User: How does this antibody Fv sit on its target, an antitoxin Xre/MbcA/ParS toxin-binding domain-containing protein from Ferrovibrio sp.?

Target: MEFLQETVDILGGRTVFHRRFDTPRQFDQAVRQGLPATSIASLQLGYGIRPQSILPDSTWKRRQKAGRLSPDESDKAVRIGHVLALARHVLGDDAMVRSFLNHPHPELAGDQPVNAILSEIGAREVEAILWRIFYGLPA

Starting design: VH: QVQLQESGPGLVKPSETLSLTCSVSGASITSANSIWIRQPAGKGLEWIGRFTTEGVFLYNPSLRSRVTMSVDTSKNQFSLKLTSVTAADTAVYYCARTEEGSDSGIVLIYWGQGTLVTVSS VL: DIQMTQSPATLSASVGDRVSITCRASQSISDMLAWYQQKPGKAPKLLIYKASTLESGVPSRFSGSGSGSEFTLTISSLQPDDFAIYYCQQLGGRSITFGQGTKVEIK

Modelled complex:
Amino acid sequence: MEFLQETVDILGGRTVFHRRFDTPRQFDQAVRQGLPATSIASLQLGYGIRPQSILPDSTWKRRQKAGRLSPDESDKAVRIGHVLALARHVLGDDAMVRSFLNHPHPELAGDQPVNAILSEIGAREVEAILWRIFYGLPA
Amino acid sequence: QVQLQESGPGLVKPSETLSLTCSVSGASITSANSIWIRQPAGKGLEWIGRFTTEGVFLYNPSLRSRVTMSVDTSKNQFSLKLTSVTAADTAVYYCARTEEGSDSGIVLIYWGQGTLVTVSS
Amino acid sequence: DIQMTQSPATLSASVGDRVSITCRASQSISDMLAWYQQKPGKAPKLLIYKASTLESGVPSRFSGSGSGSEFTLTISSLQPDDFAIYYCQQLGGRSITFGQGTKVEIK
């Protein structure tokens, strides 16, 4: 997985996971077991992504009490984290990432990237925009 | 066809701000990438910043704290400001541009003639 | 960032010689490399992009080869007009980075 360490850091790093992940397989095993629920809180703290945008509010309350996400919820958090890691790589710093995330984009039909990354297709569209920025490619 | 021309003061005092403008004719500045490059006398080429077709500015990390680019689409111009200059910032400054619609990456096909900026008391 | 290292720094050759300039990238950049020629007092001029594609109007004695992390610009028969400084540029990273340049001197 490209940007493994940056993705892990975006999801809270050692504060959330209490360990290092040296390989993508180690991290995938943690995803399959369910990530700490605080990994979603890290996305809100860092980038303003609300937990209620990722899973229903009643489910979020249960996950906070349980301390763990489901495997499917964990996979979604990792997908969002990976797009954010790519955004940091392309744009250079977190301030520029946050500006990008909140700016409506014509290639997203006027939607903000922060909203688009909540779906699989939207995340792929944002990744495509980021790679076009990186390589200087046409839309 | 596509032509680029740098303009701005040739002399800047230390600690002040260097300001340059590139005027683009024959194409819209939003249709391709716009780039600032500099070259100290007898030395190599250094990238300063890039304005993308996605509307994003990217900067050389070594200059990031001192550099700002801006765009004026109504005048078809893009500009450079470099703050807190020293003698090390003395160089020929070039604006450059990619080809519209190219999928070959950041290939600098169009260049201005360059303008010498000297930083001196 | 991706560092570009050119060699040699200076190259002296006679008219008609075959000369080669090498550019190494600090990591793989596939074919994402361009070559430029710069004559005194002038802006750089694009010669080659995508490692081996000759820009329109560039003499056929210029050619580029390589992929990954090592690239070569070759001038098959050096002409007096080829006295210049040559730069490589990587296109595979976020930053635009150039090699330090190779000065070609004609004996």

Reply: Structures and binding outcomes here are all computed from models, not measured. Numbering is sequential along each chain; H: and L: mark the antibody's heavy and light chains, and unprefixed residues are the target's.

Two arginines hydrogen-bond to helical backbone: H:Arg50 at Ile133 and Phe134, and L:Arg94 at Val90 and Leu91. H:Glu54 forms a salt bridge with Arg132, and H:Arg64 with Asp93. H:Ile106 and L:Met32 rest against Tyr135. This design is the first reference, the best so far against which each candidate is compared.

User: Does swapping H:glycine 105 to glutamate and L:leucine 91 to proline improve recognition?

Reply: No, predicted recognition worsens sharply. Both original residues graze Tyr135, and the candidate has no reliable placement. Losing glycine's flexibility or adding proline's rigidity could distort the CDR3 loops, but the effects can't be separated.

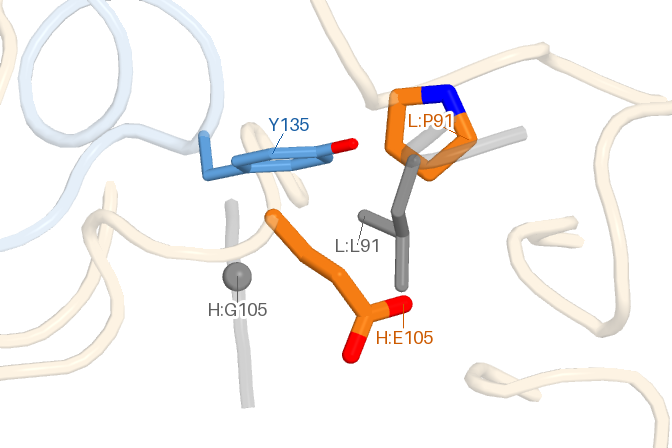
H:glycine 105 to glutamate and L:leucine 91 to proline near Tyr135, with old side chains gray, new ones orange and target residues blue. Each close-up shows one of several predicted models, with close polar atoms joined by dashes; the text counts only contacts that most of the models share.

User: What does H:aspartate 103 to tyrosine do to affinity?

Reply: It lowers predicted affinity greatly. The aspartate, in CDR-H3, only brushes Leu137 and Pro138, and with tyrosine the binding arrangement becomes uncertain. Such light contacts don't explain the drop.

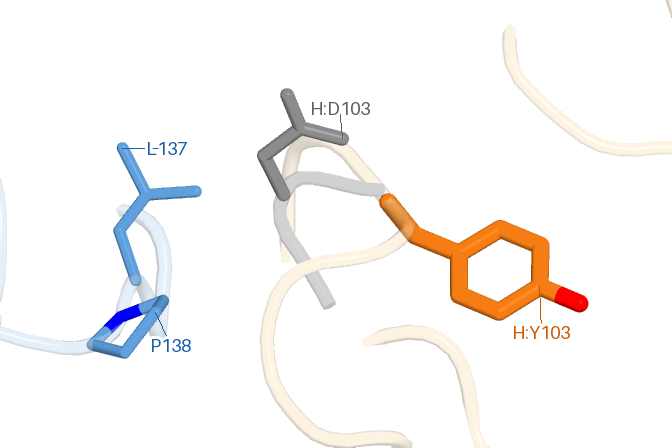
H:aspartate 103 to tyrosine, with Leu137 and Pro138.

User: Is the target held more firmly with H:glycine 101 to serine and H:serine 102 to threonine?

Reply: No, less firmly in the model. H:Ser101 loses the glycine's faint contact with Pro138, and H:Thr102 skims only Pro138, where serine also reaches Gly136 and Leu137. H:Asn33 and H:Thr53 gain hydrogen bonds to the backbone of Gly136 and Leu137, apparently without compensating.

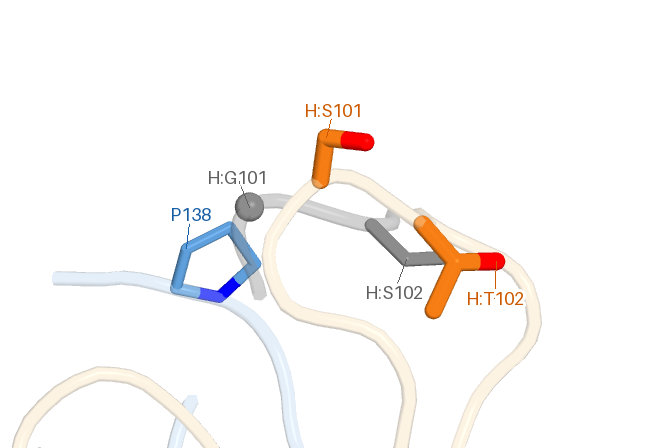
H:glycine 101 to serine and H:serine 102 to threonine, with Pro138.

User: Is H:glutamate 54 to tyrosine, with H:serine 102 to aspartate, an improvement?

Reply: No, it's a predicted step backward. The tyrosine, in CDR-H2, hydrogen-bonds to Glu107 and Arg132 and packs more broadly, but gives up the Arg132 salt bridge and a hydrogen bond to His105. H:Asp102 slips away from Leu137. Either swap could be responsible.

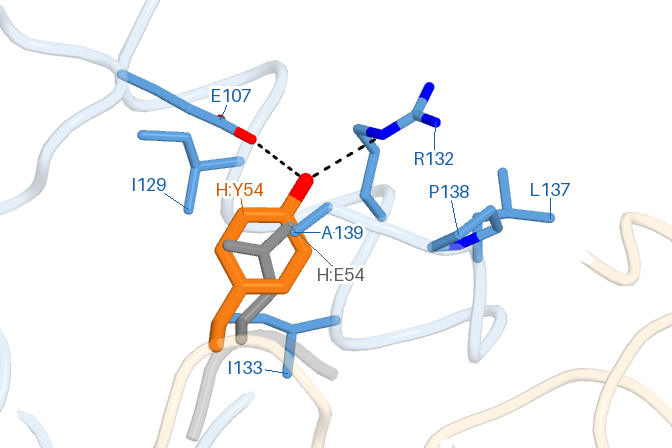
H:glutamate 54 to tyrosine, with Glu107, Ile129, Arg132 and Ile133.

User: Does L:arginine 94 to serine improve recognition?

Reply: No, modelled recognition is far worse. This CDR-L3 arginine lies against Val90 and Phe134 while bonding to backbone. Serine is probably too short for either job, and no dependable complex emerges.

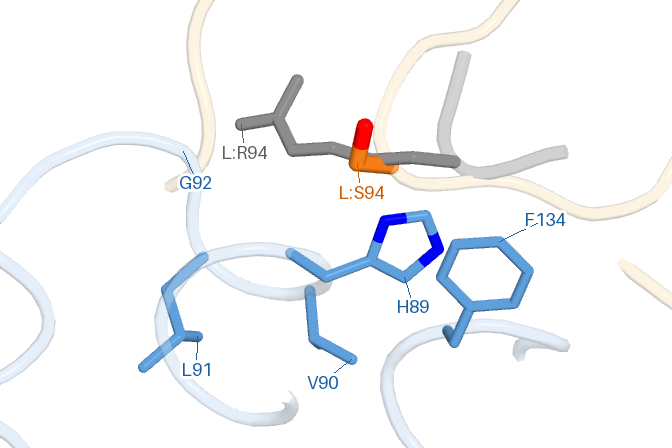
L:arginine 94 to serine, with Val90, Leu91 and Phe134.

User: What happens to affinity when H:aspartate 103 to tyrosine comes with H:isoleucine 109 to tyrosine?

Reply: Predicted affinity rises, making this the reference. H:Tyr103 now packs against Pro138, and aromatic rings suit proline's flat, nonpolar surface. Position H:109 has no consistent target contact before or after. Since H:Tyr103 fares badly alone, H:Tyr109 may help indirectly, perhaps by shaping the loop.

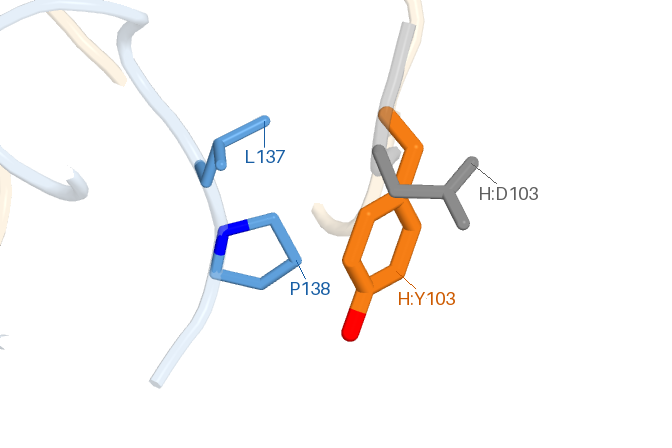
H:aspartate 103 to tyrosine, with Leu137 and Pro138.

User: Does L:leucine 91 to histidine leave the target more firmly bound?

Reply: Yes, more firmly by prediction, and the swap is carried forward. Leucine grazes Tyr135, whereas histidine makes no lasting target contact, so the contacts don't account for the gain.

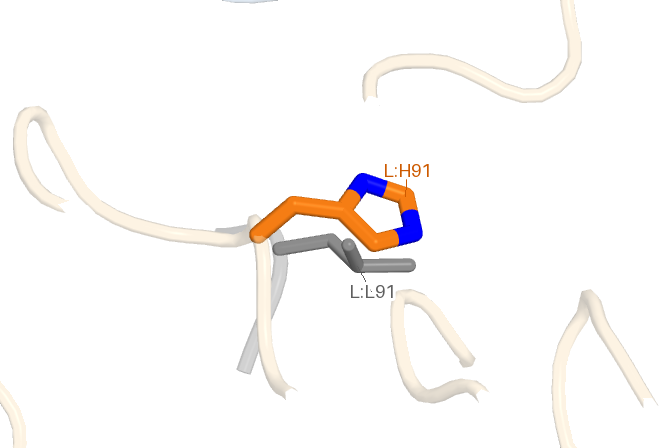
L:leucine 91 to histidine, with no target residue close enough to draw.

User: Is L:arginine 94 to leucine better than the reference?

Reply: No, it's a large step backward in the model. In this reference the arginine packs against Val90, Gly92 and Phe134; leucine keeps only Val90. Together with the serine result, this suggests the site needs arginine's reach and perhaps its charged tip.

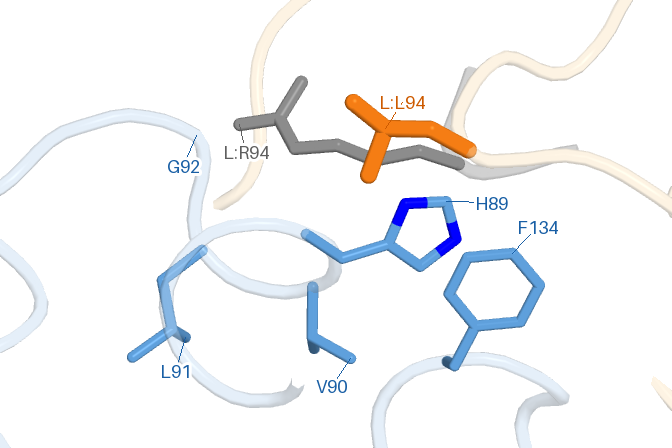
L:arginine 94 to leucine, with Val90, Gly92 and Phe134.

User: Does H:arginine 50 to isoleucine, plus H:phenylalanine 57 to tyrosine, improve recognition?

Reply: No, predicted recognition falls steeply, leaving no trustworthy pose. Isoleucine's side chain cannot make the arginine's hydrogen bonds to the Ile133 and Phe134 backbone. That is the likelier cause, since H:Phe57 only brushes Met96, but neither swap is tested alone.

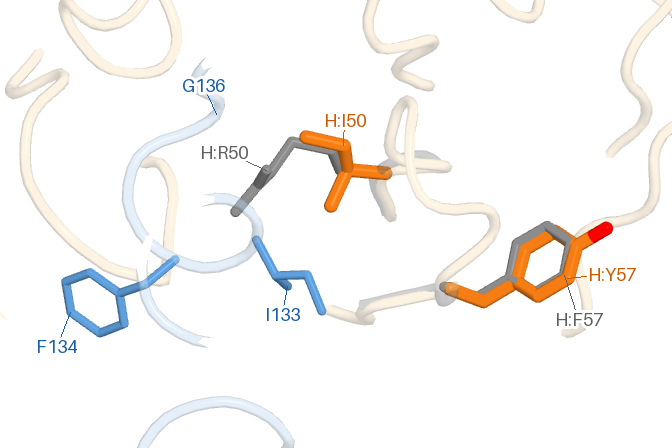
H:arginine 50 to isoleucine and H:phenylalanine 57 to tyrosine, laid onto the earlier design's pose, with Ile133, Phe134 and Gly136.

User: How does H:glycine 101 to tyrosine affect affinity?

Reply: Predicted affinity holds steady. Like glycine, the ring merely skims Pro138. H:Asn33 and H:Thr53 again gain backbone hydrogen bonds, and H:Glu54 packs against Arg132, without net benefit. The reference stays.

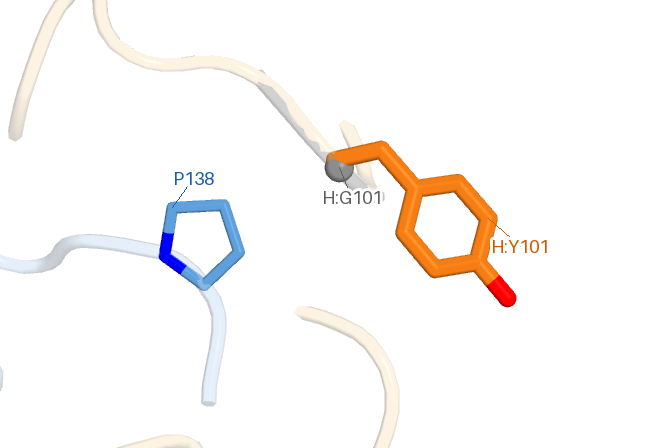
H:glycine 101 to tyrosine, with Pro138.

User: Is the hold firmer with H:serine 104 to alanine?

Reply: No, it's predicted to be about as firm. Neither residue steadily engages the target, so the hydroxyl seems dispensable.

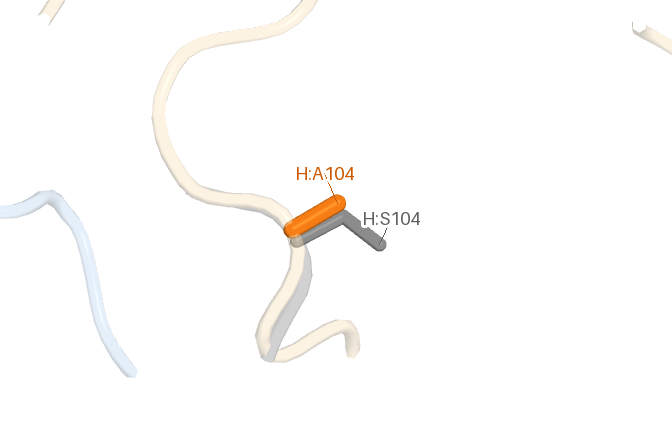
H:serine 104 to alanine, with no target residue near enough to show.

User: Is H:glutamate 99 to lysine an improvement?

Reply: No, it's on par in the model. The charge reverses, but neither side chain has a regular partner on the target, which probably explains the indifference.

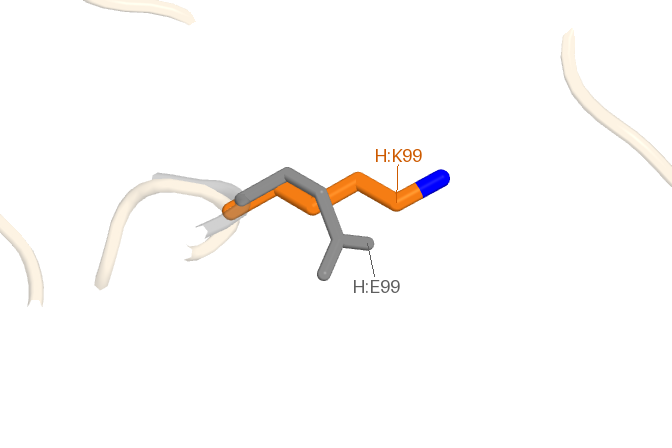
H:glutamate 99 to lysine, with no target residue in drawing range.

User: Does H:tyrosine 103 to leucine improve recognition?

Reply: No, predicted recognition is essentially unaffected. Leucine also packs against Pro138, suggesting that nonpolar surface suffices here without an aromatic ring. The reference keeps tyrosine.

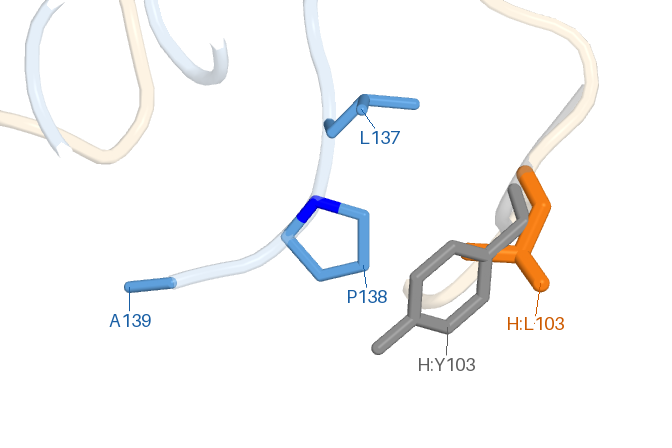
H:tyrosine 103 to leucine, with Leu137, Pro138 and Ala139.

User: What does H:threonine 52 to tyrosine do to affinity?

Reply: It raises predicted affinity, and this candidate becomes the reference. Threonine just grazes Ile133. Tyrosine packs against Arg132, Ile133 and Gly136, and hydrogen-bonds to Glu107 and the Leu137 backbone, so its ring and hydroxyl both appear useful.

Elsewhere, H:Asn33 bonds to the Gly136 backbone, and H:Tyr59 and H:Arg64 settle against Met96. H:Glu54 loses its contacts with His105 and Ile129, but also escapes the like charge of Glu107.

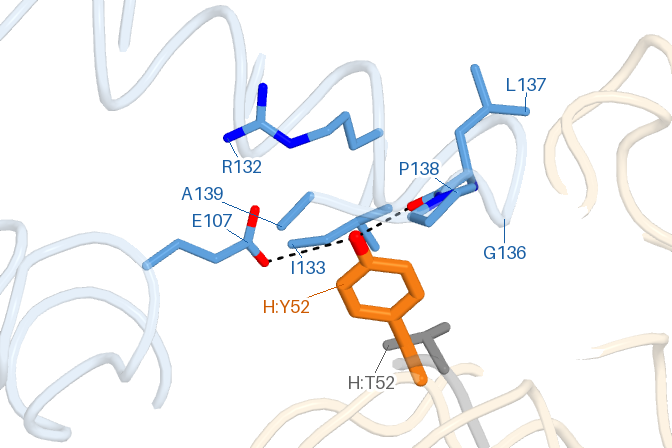
H:threonine 52 to tyrosine, with Glu107, Arg132, Ile133, Gly136 and Leu137.

User: Do H:glutamate 54 to histidine and H:glycine 55 to tyrosine give a firmer hold?

Reply: No, the modelled hold is weaker. Histidine loses the glutamate's packing against Pro106, while H:Tyr55 only brushes His103 and Pro106. H:Tyr52 gains packing with Leu137 but loses its Glu107 hydrogen bond, and H:Tyr59 leaves Met96. The pair may unsettle CDR-H2.

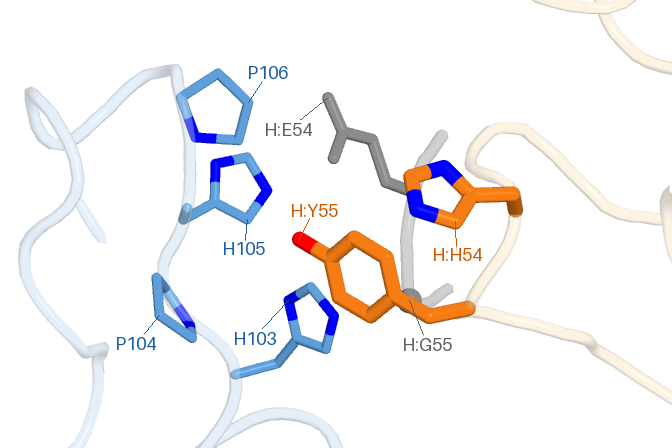
H:glutamate 54 to histidine and H:glycine 55 to tyrosine, with His103 and Pro106.

User: Is H:tyrosine 103 to tryptophan an improvement?

Reply: No, it's predicted to be on par. The larger ring covers Leu137 as well as Pro138, but the extra surface seems to add little, so tyrosine stays.

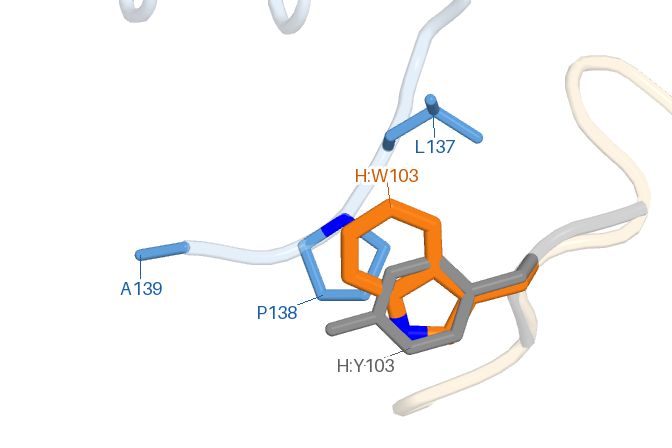
H:tyrosine 103 to tryptophan, with Leu137, Pro138 and Ala139.

User: Which design is best overall?

Reply: The one carrying H:Tyr52, H:Tyr103, H:Tyr109 and L:His91. It is predicted to bind far better than the start, with a confidently modelled interface.

Final design: VH: QVQLQESGPGLVKPSETLSLTCSVSGASITSANSIWIRQPAGKGLEWIGRFYTEGVFLYNPSLRSRVTMSVDTSKNQFSLKLTSVTAADTAVYYCARTEEGSYSGIVLYYWGQGTLVTVSS VL: DIQMTQSPATLSASVGDRVSITCRASQSISDMLAWYQQKPGKAPKLLIYKASTLESGVPSRFSGSGSGSEFTLTISSLQPDDFAIYYCQQHGGRSITFGQGTKVEIK

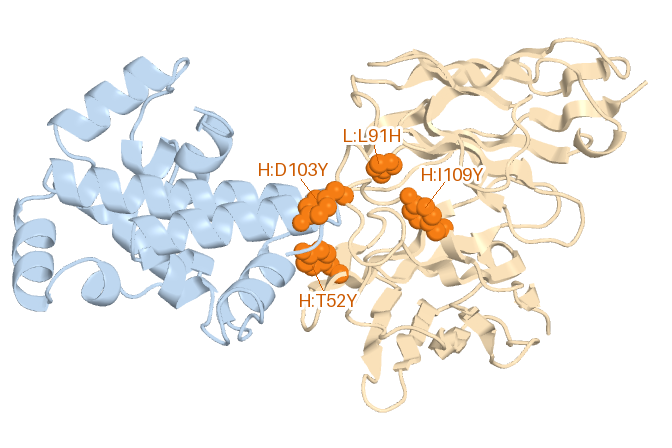
The whole final complex, with the target pale blue, the binder pale orange and side chains that differ from the start as orange spheres.

User: What does this target want from a binder?

Reply: The predictions favor long, hydrogen-bonding side chains at its helix ends: L:Arg94 at Val90 and Leu91 and, on less direct evidence, H:Arg50 at Ile133 and Phe134. They favor tyrosine at H:52, packing against Arg132 and Ile133 while bonding to Glu107 and Leu137. Pro138 suits a nonpolar partner at H:103, with tyrosine, leucine and tryptophan comparable when H:Tyr109 is present. Histidine is preferred to leucine at L:91, for unclear reasons. The H:Arg64 salt bridge to Asp93 and nonpolar packing around Tyr135 persist, though their importance is untested.

The predictions argue against shortening those two anchoring arginines or introducing H:Tyr103 alone. They also suggest caution at H:54, H:102 and H:105, whose swaps appear only in losing pairs. Added contacts alone don't guarantee better predicted binding.